User: What surface does this antibody Fv cover on its target, a bacterial DUF1508 domain-containing protein?

Target: MFNFQFFLISKPIISIMGKFVISTRKNGEVQFNLKAGNGEVILASEGYSAKTSALNGIESVRKNASDDNRYERKESKNGKFMFNLKASNGQVIGTSELYESASGRDKGIESVKRNAPDATIDDQTA

Starting design: VH: QVQLVQSGAEVKKPGSSVKVSCKASGGSLLFDRVSWVRQAPGQGLEYLGWIYFFSDNTKYNEKFKGRVTITADKSTSTAYMELSSLRSEDTAVYYCAREEMYYLSGESPEDYWGQGTMVTVSS VL: DVVMTQSPLSLPVTLGQPASISCRSSQSLVGDYDSPSLYWFQQRPGQSPRRLIYKVSNRDSGVPDRFSGSGSGTDFTLKISRVEAEDVGVYYCMQSDYGRFTFGQGTKLEIK

Expert: It covers two helices, a strand near the C-terminus and neighbouring loops. Binder residues here carry VH or VL and are numbered sequentially along each chain; unprefixed residues are the target's. Every structure, gain, loss and neutral result is a computational estimate, not a measurement.

User: What happens on mutating VH Tyr103 to Glu?

Expert: The tyrosine rests on Thr120 and hydrogen bonds to it, while its backbone pairs with Ile121 and Asp123. The mutation is a large predicted loss. No reliable pose emerges, perhaps because it removes ring packing and brings negative charge near Asp122 and Asp123.

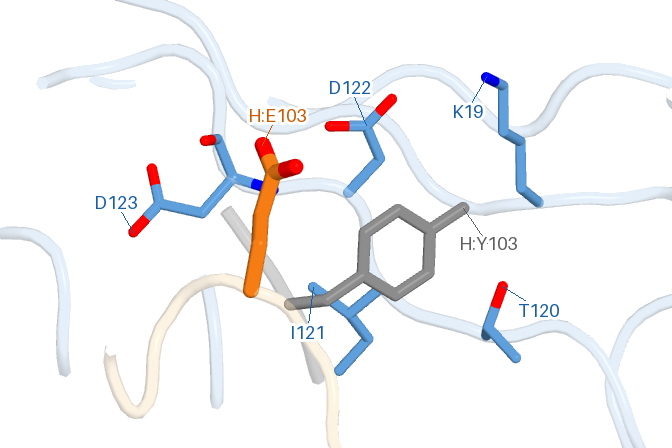
VH Tyr103 (gray) to Glu (orange), overlaid on the earlier pose, with target Lys19 and Thr120 through Asp123 in blue. Here and below, any dashes link polar atoms that lie close in one sampled model; the description keeps to bonds found in a majority of the models.

User: And VH Ser55 to Asn?

Expert: The serine sits against Glu59 and hydrogen bonds to it. Asparagine is predicted to be severely damaging. The complex cannot be placed with confidence; possibly the site only has room for a small side chain.

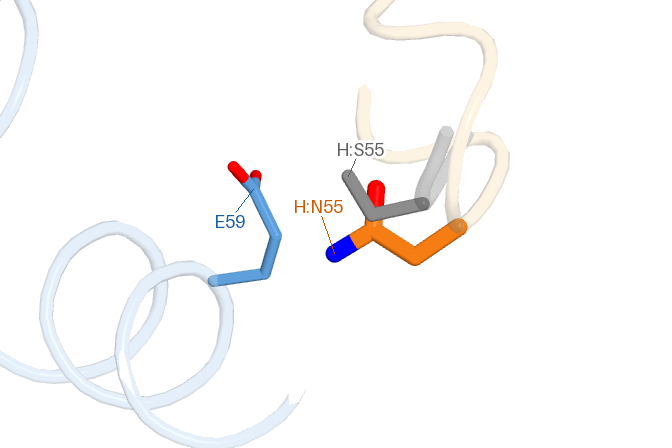
VH Ser55 to Asn, overlaid on the earlier pose beside Glu59.

User: What about VH Met101 to Tyr?

Expert: The methionine touches Asp118 and Thr120, and its backbone pairs with Ile121. This candidate shows a large predicted loss. Its binding mode is uncertain, but a rigid ring may not fit where a flexible chain does.

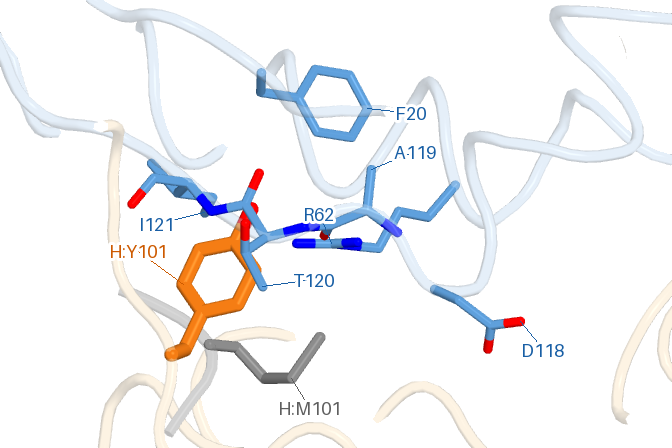
VH Met101 to Tyr, overlaid on the earlier pose near Asp118, Thr120 and Ile121.

User: How does VL Asp32 to Glu fare?

Expert: The aspartate forms a salt bridge with Lys107. Glutamate is predicted to be tolerated, without benefit, so the starting design stays. The bridge persists, suggesting that either acid can reach the lysine.

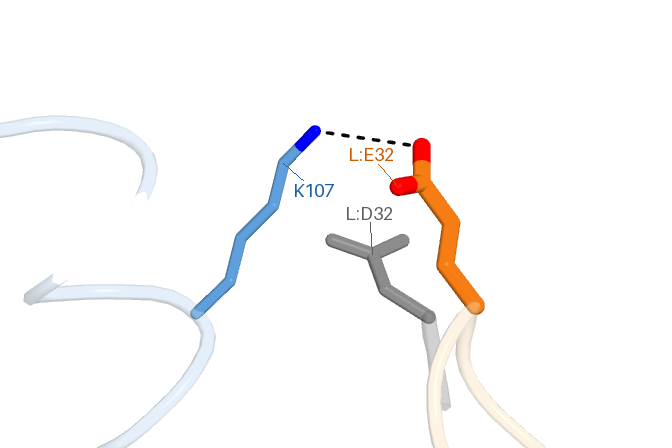
VL Asp32 to Glu beside Lys107.

User: And VH Asn57 to Phe?

Expert: The asparagine hydrogen bonds to Glu59 and touches Lys63. Phenylalanine brings a predicted gain, making this the best design so far. The ring lies against Arg62 and Lys63, whose long hydrocarbon stems probably suit a nonpolar partner. Elsewhere, VH Trp50 meets Pro117 and the VH Ser55 backbone bonds to Lys63, while VL Asp97 loses its salt bridge with Arg114.

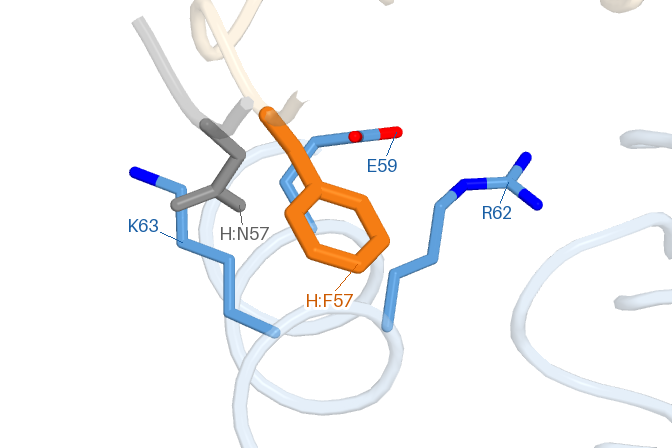
VH Asn57 to Phe with Glu59, Arg62 and Lys63.

User: What does VH Glu107 to Gly do?

Expert: This CDR-H3 glutamate has no lasting contact with the target. The mutation is predicted to be advantageous and is carried forward. Glycine makes no steady contact either, though VL Tyr33 gains one with Ala36 and VL Asp34 loses its bond to Asn115. The contacts do not clearly explain the gain.

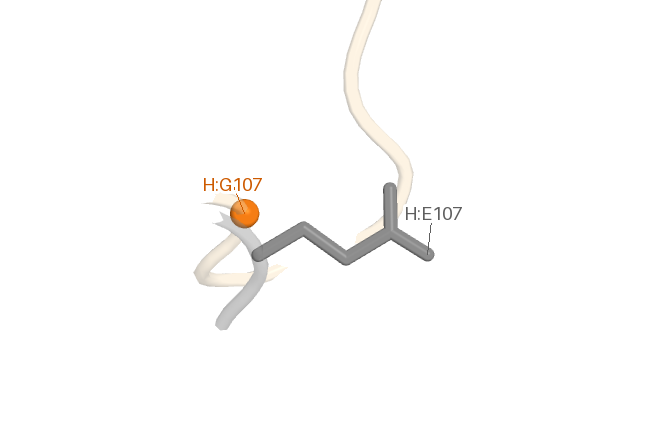
VH Glu107 to Gly, with no target residue close enough to draw.

User: What about VL Ser96 to His?

Expert: The serine hydrogen bonds to Asp118. Histidine gives a predicted loss and is dropped. It keeps that bond and adds packing, but VL Tyr33 parts from Ala36 and Glu40, so the extra bulk may shift the neighbouring loop.

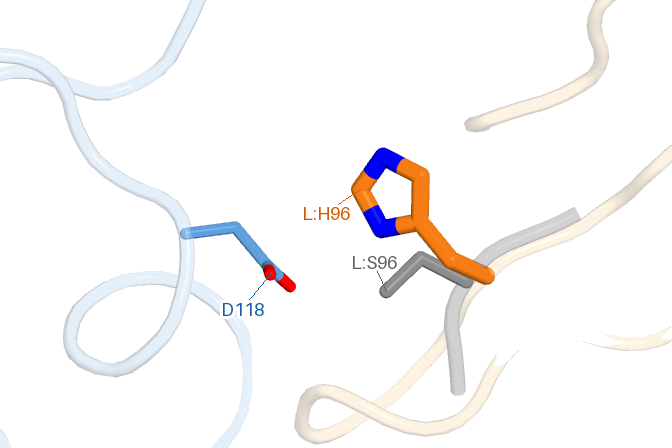
VL Ser96 to His beside Asp118.

User: And VH Glu100 to Gln together with VL Val30 to Asp?

Expert: The glutamate only grazes Thr120, and the valine has no stable target contact. The pair yields a predicted gain and joins the best design so far. The glutamine still grazes Thr120, and the aspartate brushes Arg114. That arginine gains a hydrogen bond to the VL Leu29 backbone and loses one to VL Tyr98, while VL Asp34 regains Asn115. Removing negative charge near the acidic strand or adding it near Arg114 could help, but neither mutation can be credited alone.

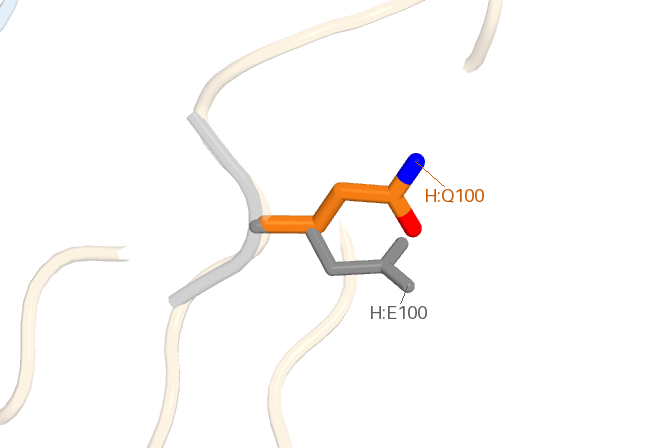
VH Glu100 to Gln, with no target residue near enough to show.

User: How about VH Phe54 to Met?

Expert: The ring covers Leu55, Asn56 and Glu59 on one helix. The predicted effect is neutral, and the mutation is not kept. Methionine covers the same residues, so aromaticity seems unnecessary here.

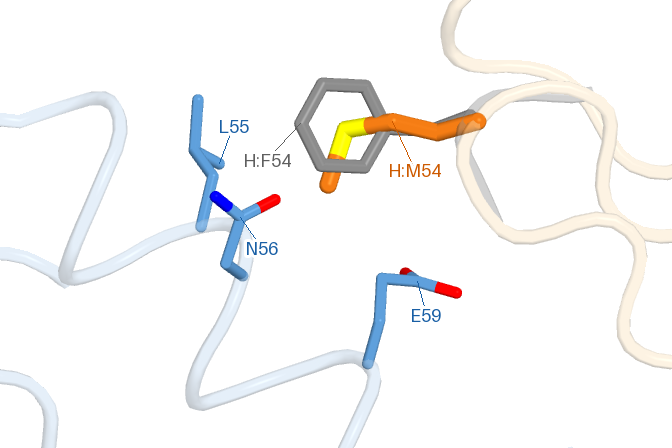
VH Phe54 to Met with Leu55, Asn56 and Glu59.

User: What of VH Phe54 to Tyr plus VH Phe57 to Trp?

Expert: The first ring covers that same patch, and the second lies on Arg62 and Lys63. The pair is predicted to be tolerated, leaving the best design so far unchanged. Tyrosine adds a hydrogen bond to Asn56 and tryptophan reaches Pro117, but the VH Ser55 backbone releases Lys63, which may offset them.

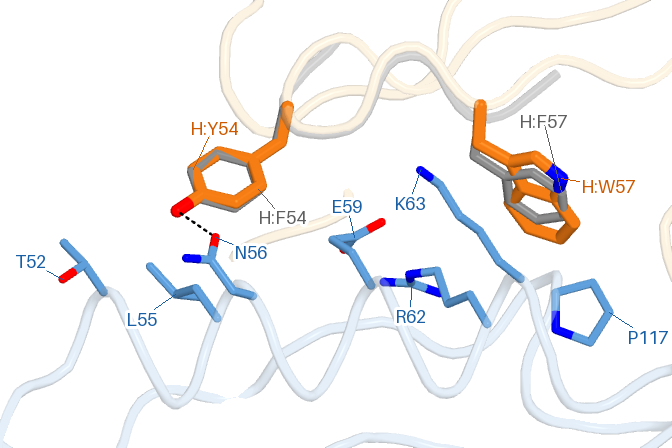
VH Phe54 to Tyr and VH Phe57 to Trp near Asn56, Arg62, Lys63 and Pro117.

User: And VH Lys59 to Arg with VH Leu104 to Phe?

Expert: The lysine has no persistent target contact, and the leucine leans on Asp123. Neither gain nor loss is predicted, so both are left behind. Arginine only skims Ser66 and Pro117, and phenylalanine still leans on Asp123, apparently adding little.

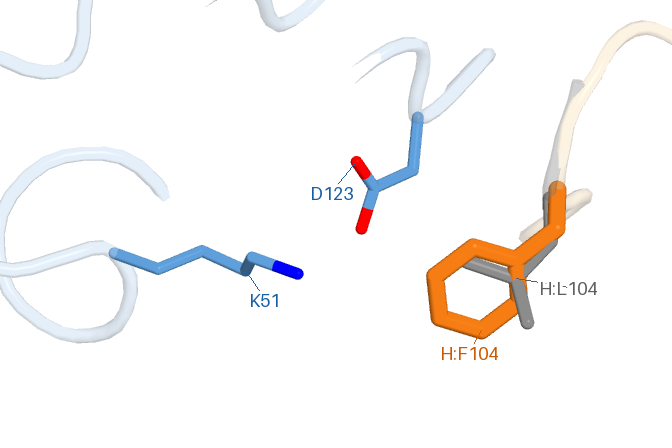
VH Leu104 to Phe with Lys51 and Asp123.

User: What happens with VH Tyr102 to Phe and VL Asn58 to Asp?

Expert: The tyrosine nestles against Leu55, Ile121 and Asp123, hydrogen bonding to the last; the asparagine bonds to the Ser15 backbone. This candidate is predicted to be strongly damaging. The ring's packing survives, but both bonds vanish, as does one between the VH Gly106 backbone and Asp122. The missing hydrogen bond donors are a plausible cause, though their shares cannot be separated.

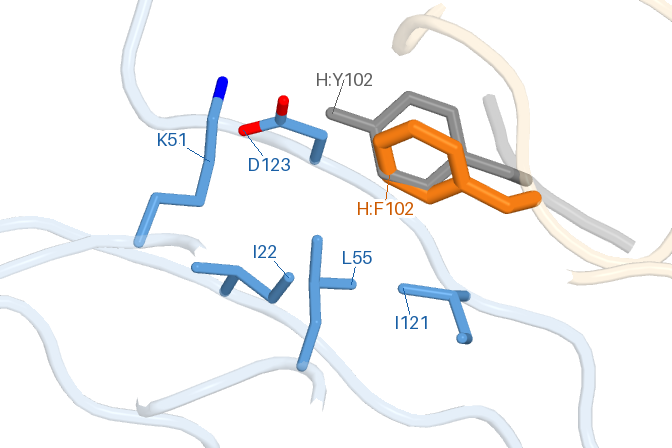
VH Tyr102 to Phe among Leu55, Ile121 and Asp123.

User: And VH Ser105 to Arg?

Expert: The serine pairs with Asp123, backbone to backbone. Arginine is predicted to be tolerated but is not adopted. It keeps the pairing and adds a bond to the Ala126 backbone, which may be too mobile at the chain's end to matter.

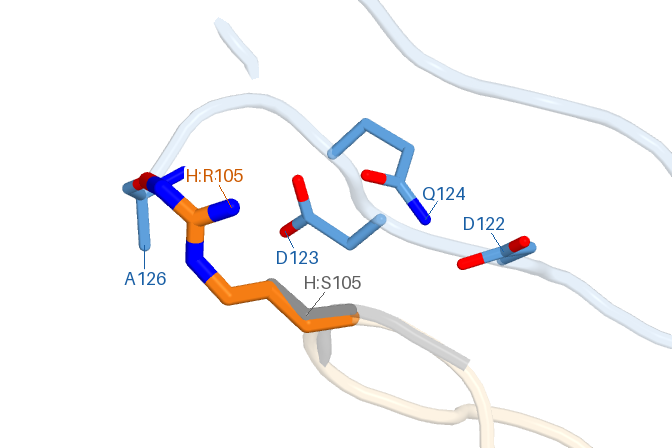
VH Ser105 to Arg with Asp122, Asp123, Gln124 and Ala126.

User: How does VL Leu29 to Asp fare?

Expert: The leucine's backbone hydrogen bonds to Arg114. A predicted loss follows. That bond disappears, and some VH packing on Leu55, Glu59 and Asp118 goes too. The leucine may anchor CDR-L1 in a way that a charged residue cannot.

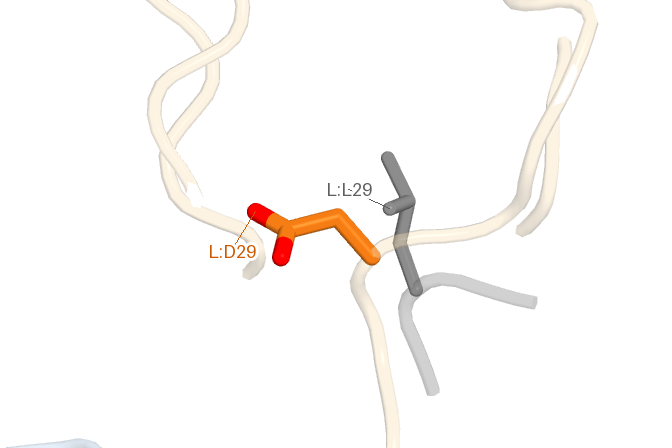
VL Leu29 to Asp, with no target residue within drawing range.

User: What about VL Tyr98 to Val?

Expert: The tyrosine spans Glu110, Lys113 and Arg114 and hydrogen bonds to Glu110. Valine is predicted to be damaging. It makes only glancing contact with Lys113 and Pro117, probably being too short to cover this helix, and the VL Asp32 salt bridge is also lost.

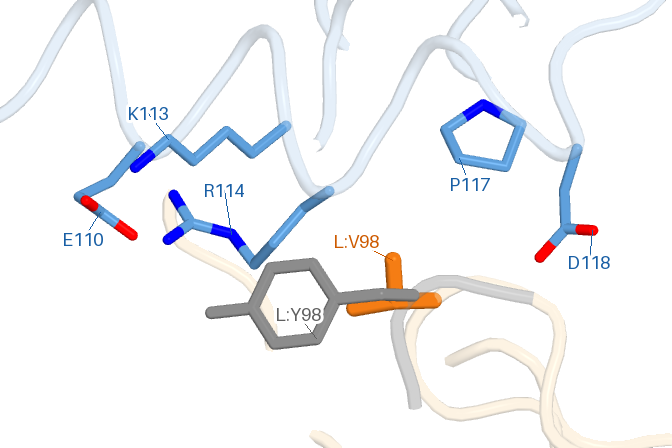
VL Tyr98 to Val near Glu110, Lys113, Arg114 and Pro117.

User: And VH Phe54 to Tyr alone?

Expert: The phenylalanine rests on Leu55, Asn56 and Glu59. The prediction is essentially unchanged, so phenylalanine stays. Tyrosine keeps those contacts and bonds to Asn56, which may merely replace a bond to water.

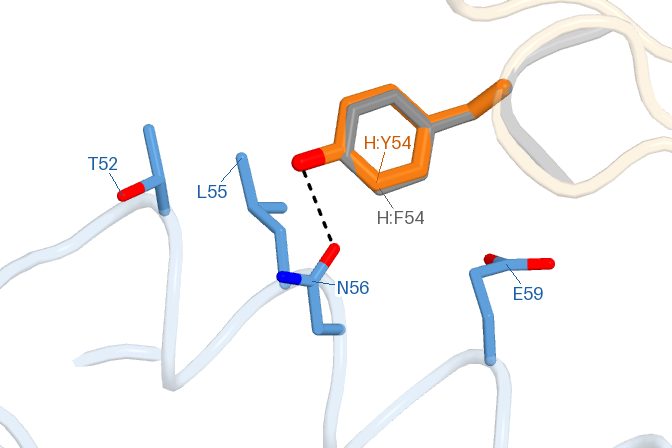
VH Phe54 to Tyr with Thr52, Leu55, Asn56 and Glu59.

User: Which design is best overall?

Expert: The one combining VH Asn57 to Phe, VH Glu100 to Gln, VH Glu107 to Gly and VL Val30 to Asp. It shows a large predicted gain over the start, with a confidently modelled interface.

Final design: VH: QVQLVQSGAEVKKPGSSVKVSCKASGGSLLFDRVSWVRQAPGQGLEYLGWIYFFSDFTKYNEKFKGRVTITADKSTSTAYMELSSLRSEDTAVYYCAREQMYYLSGGSPEDYWGQGTMVTVSS VL: DVVMTQSPLSLPVTLGQPASISCRSSQSLDGDYDSPSLYWFQQRPGQSPRRLIYKVSNRDSGVPDRFSGSGSGTDFTLKISRVEAEDVGVYYCMQSDYGRFTFGQGTKLEIK

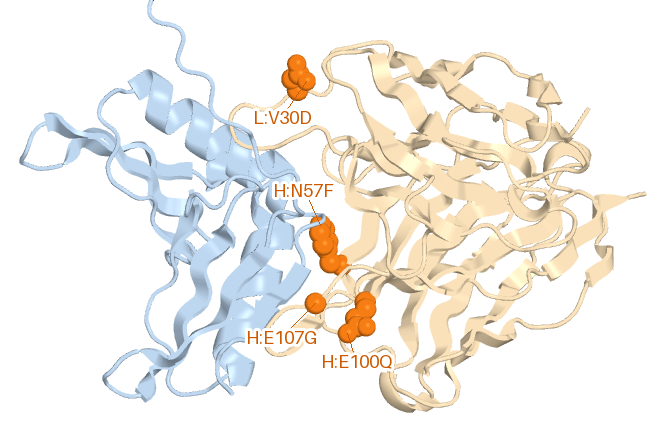
The final complex, with the target pale blue, the binder pale orange and the mutated side chains as orange spheres.

User: What does this target want from a binder?

Expert: The predictions favor a CDR-H3 that pairs its backbone with the strand from Thr120 to Asp123, retaining flexible VH Met101, aromatic VH Tyr103 and probably the hydroxyl of VH Tyr102. Nearby they favor VH Gly107 and, as a pair with VL Asp30, neutral VH Gln100.

On the helix bearing Glu59, they favor small VH Ser55, an aromatic ring at VH position 57, and Phe, Tyr or Met at VH position 54. On the other helix, they favor the long, polar-tipped ring of VL Tyr98 and hydrophobic VL Leu29, and accept either acid at VL position 32. Asp118 is held by VH Arg33, which no candidate varies, and by small VL Ser96.

They argue against enlarging those two serines, putting a bulky ring at VH position 101, shortening VL Tyr98, or placing acids at VH position 103 or VL position 29. Extra contacts alone do not ensure a predicted gain.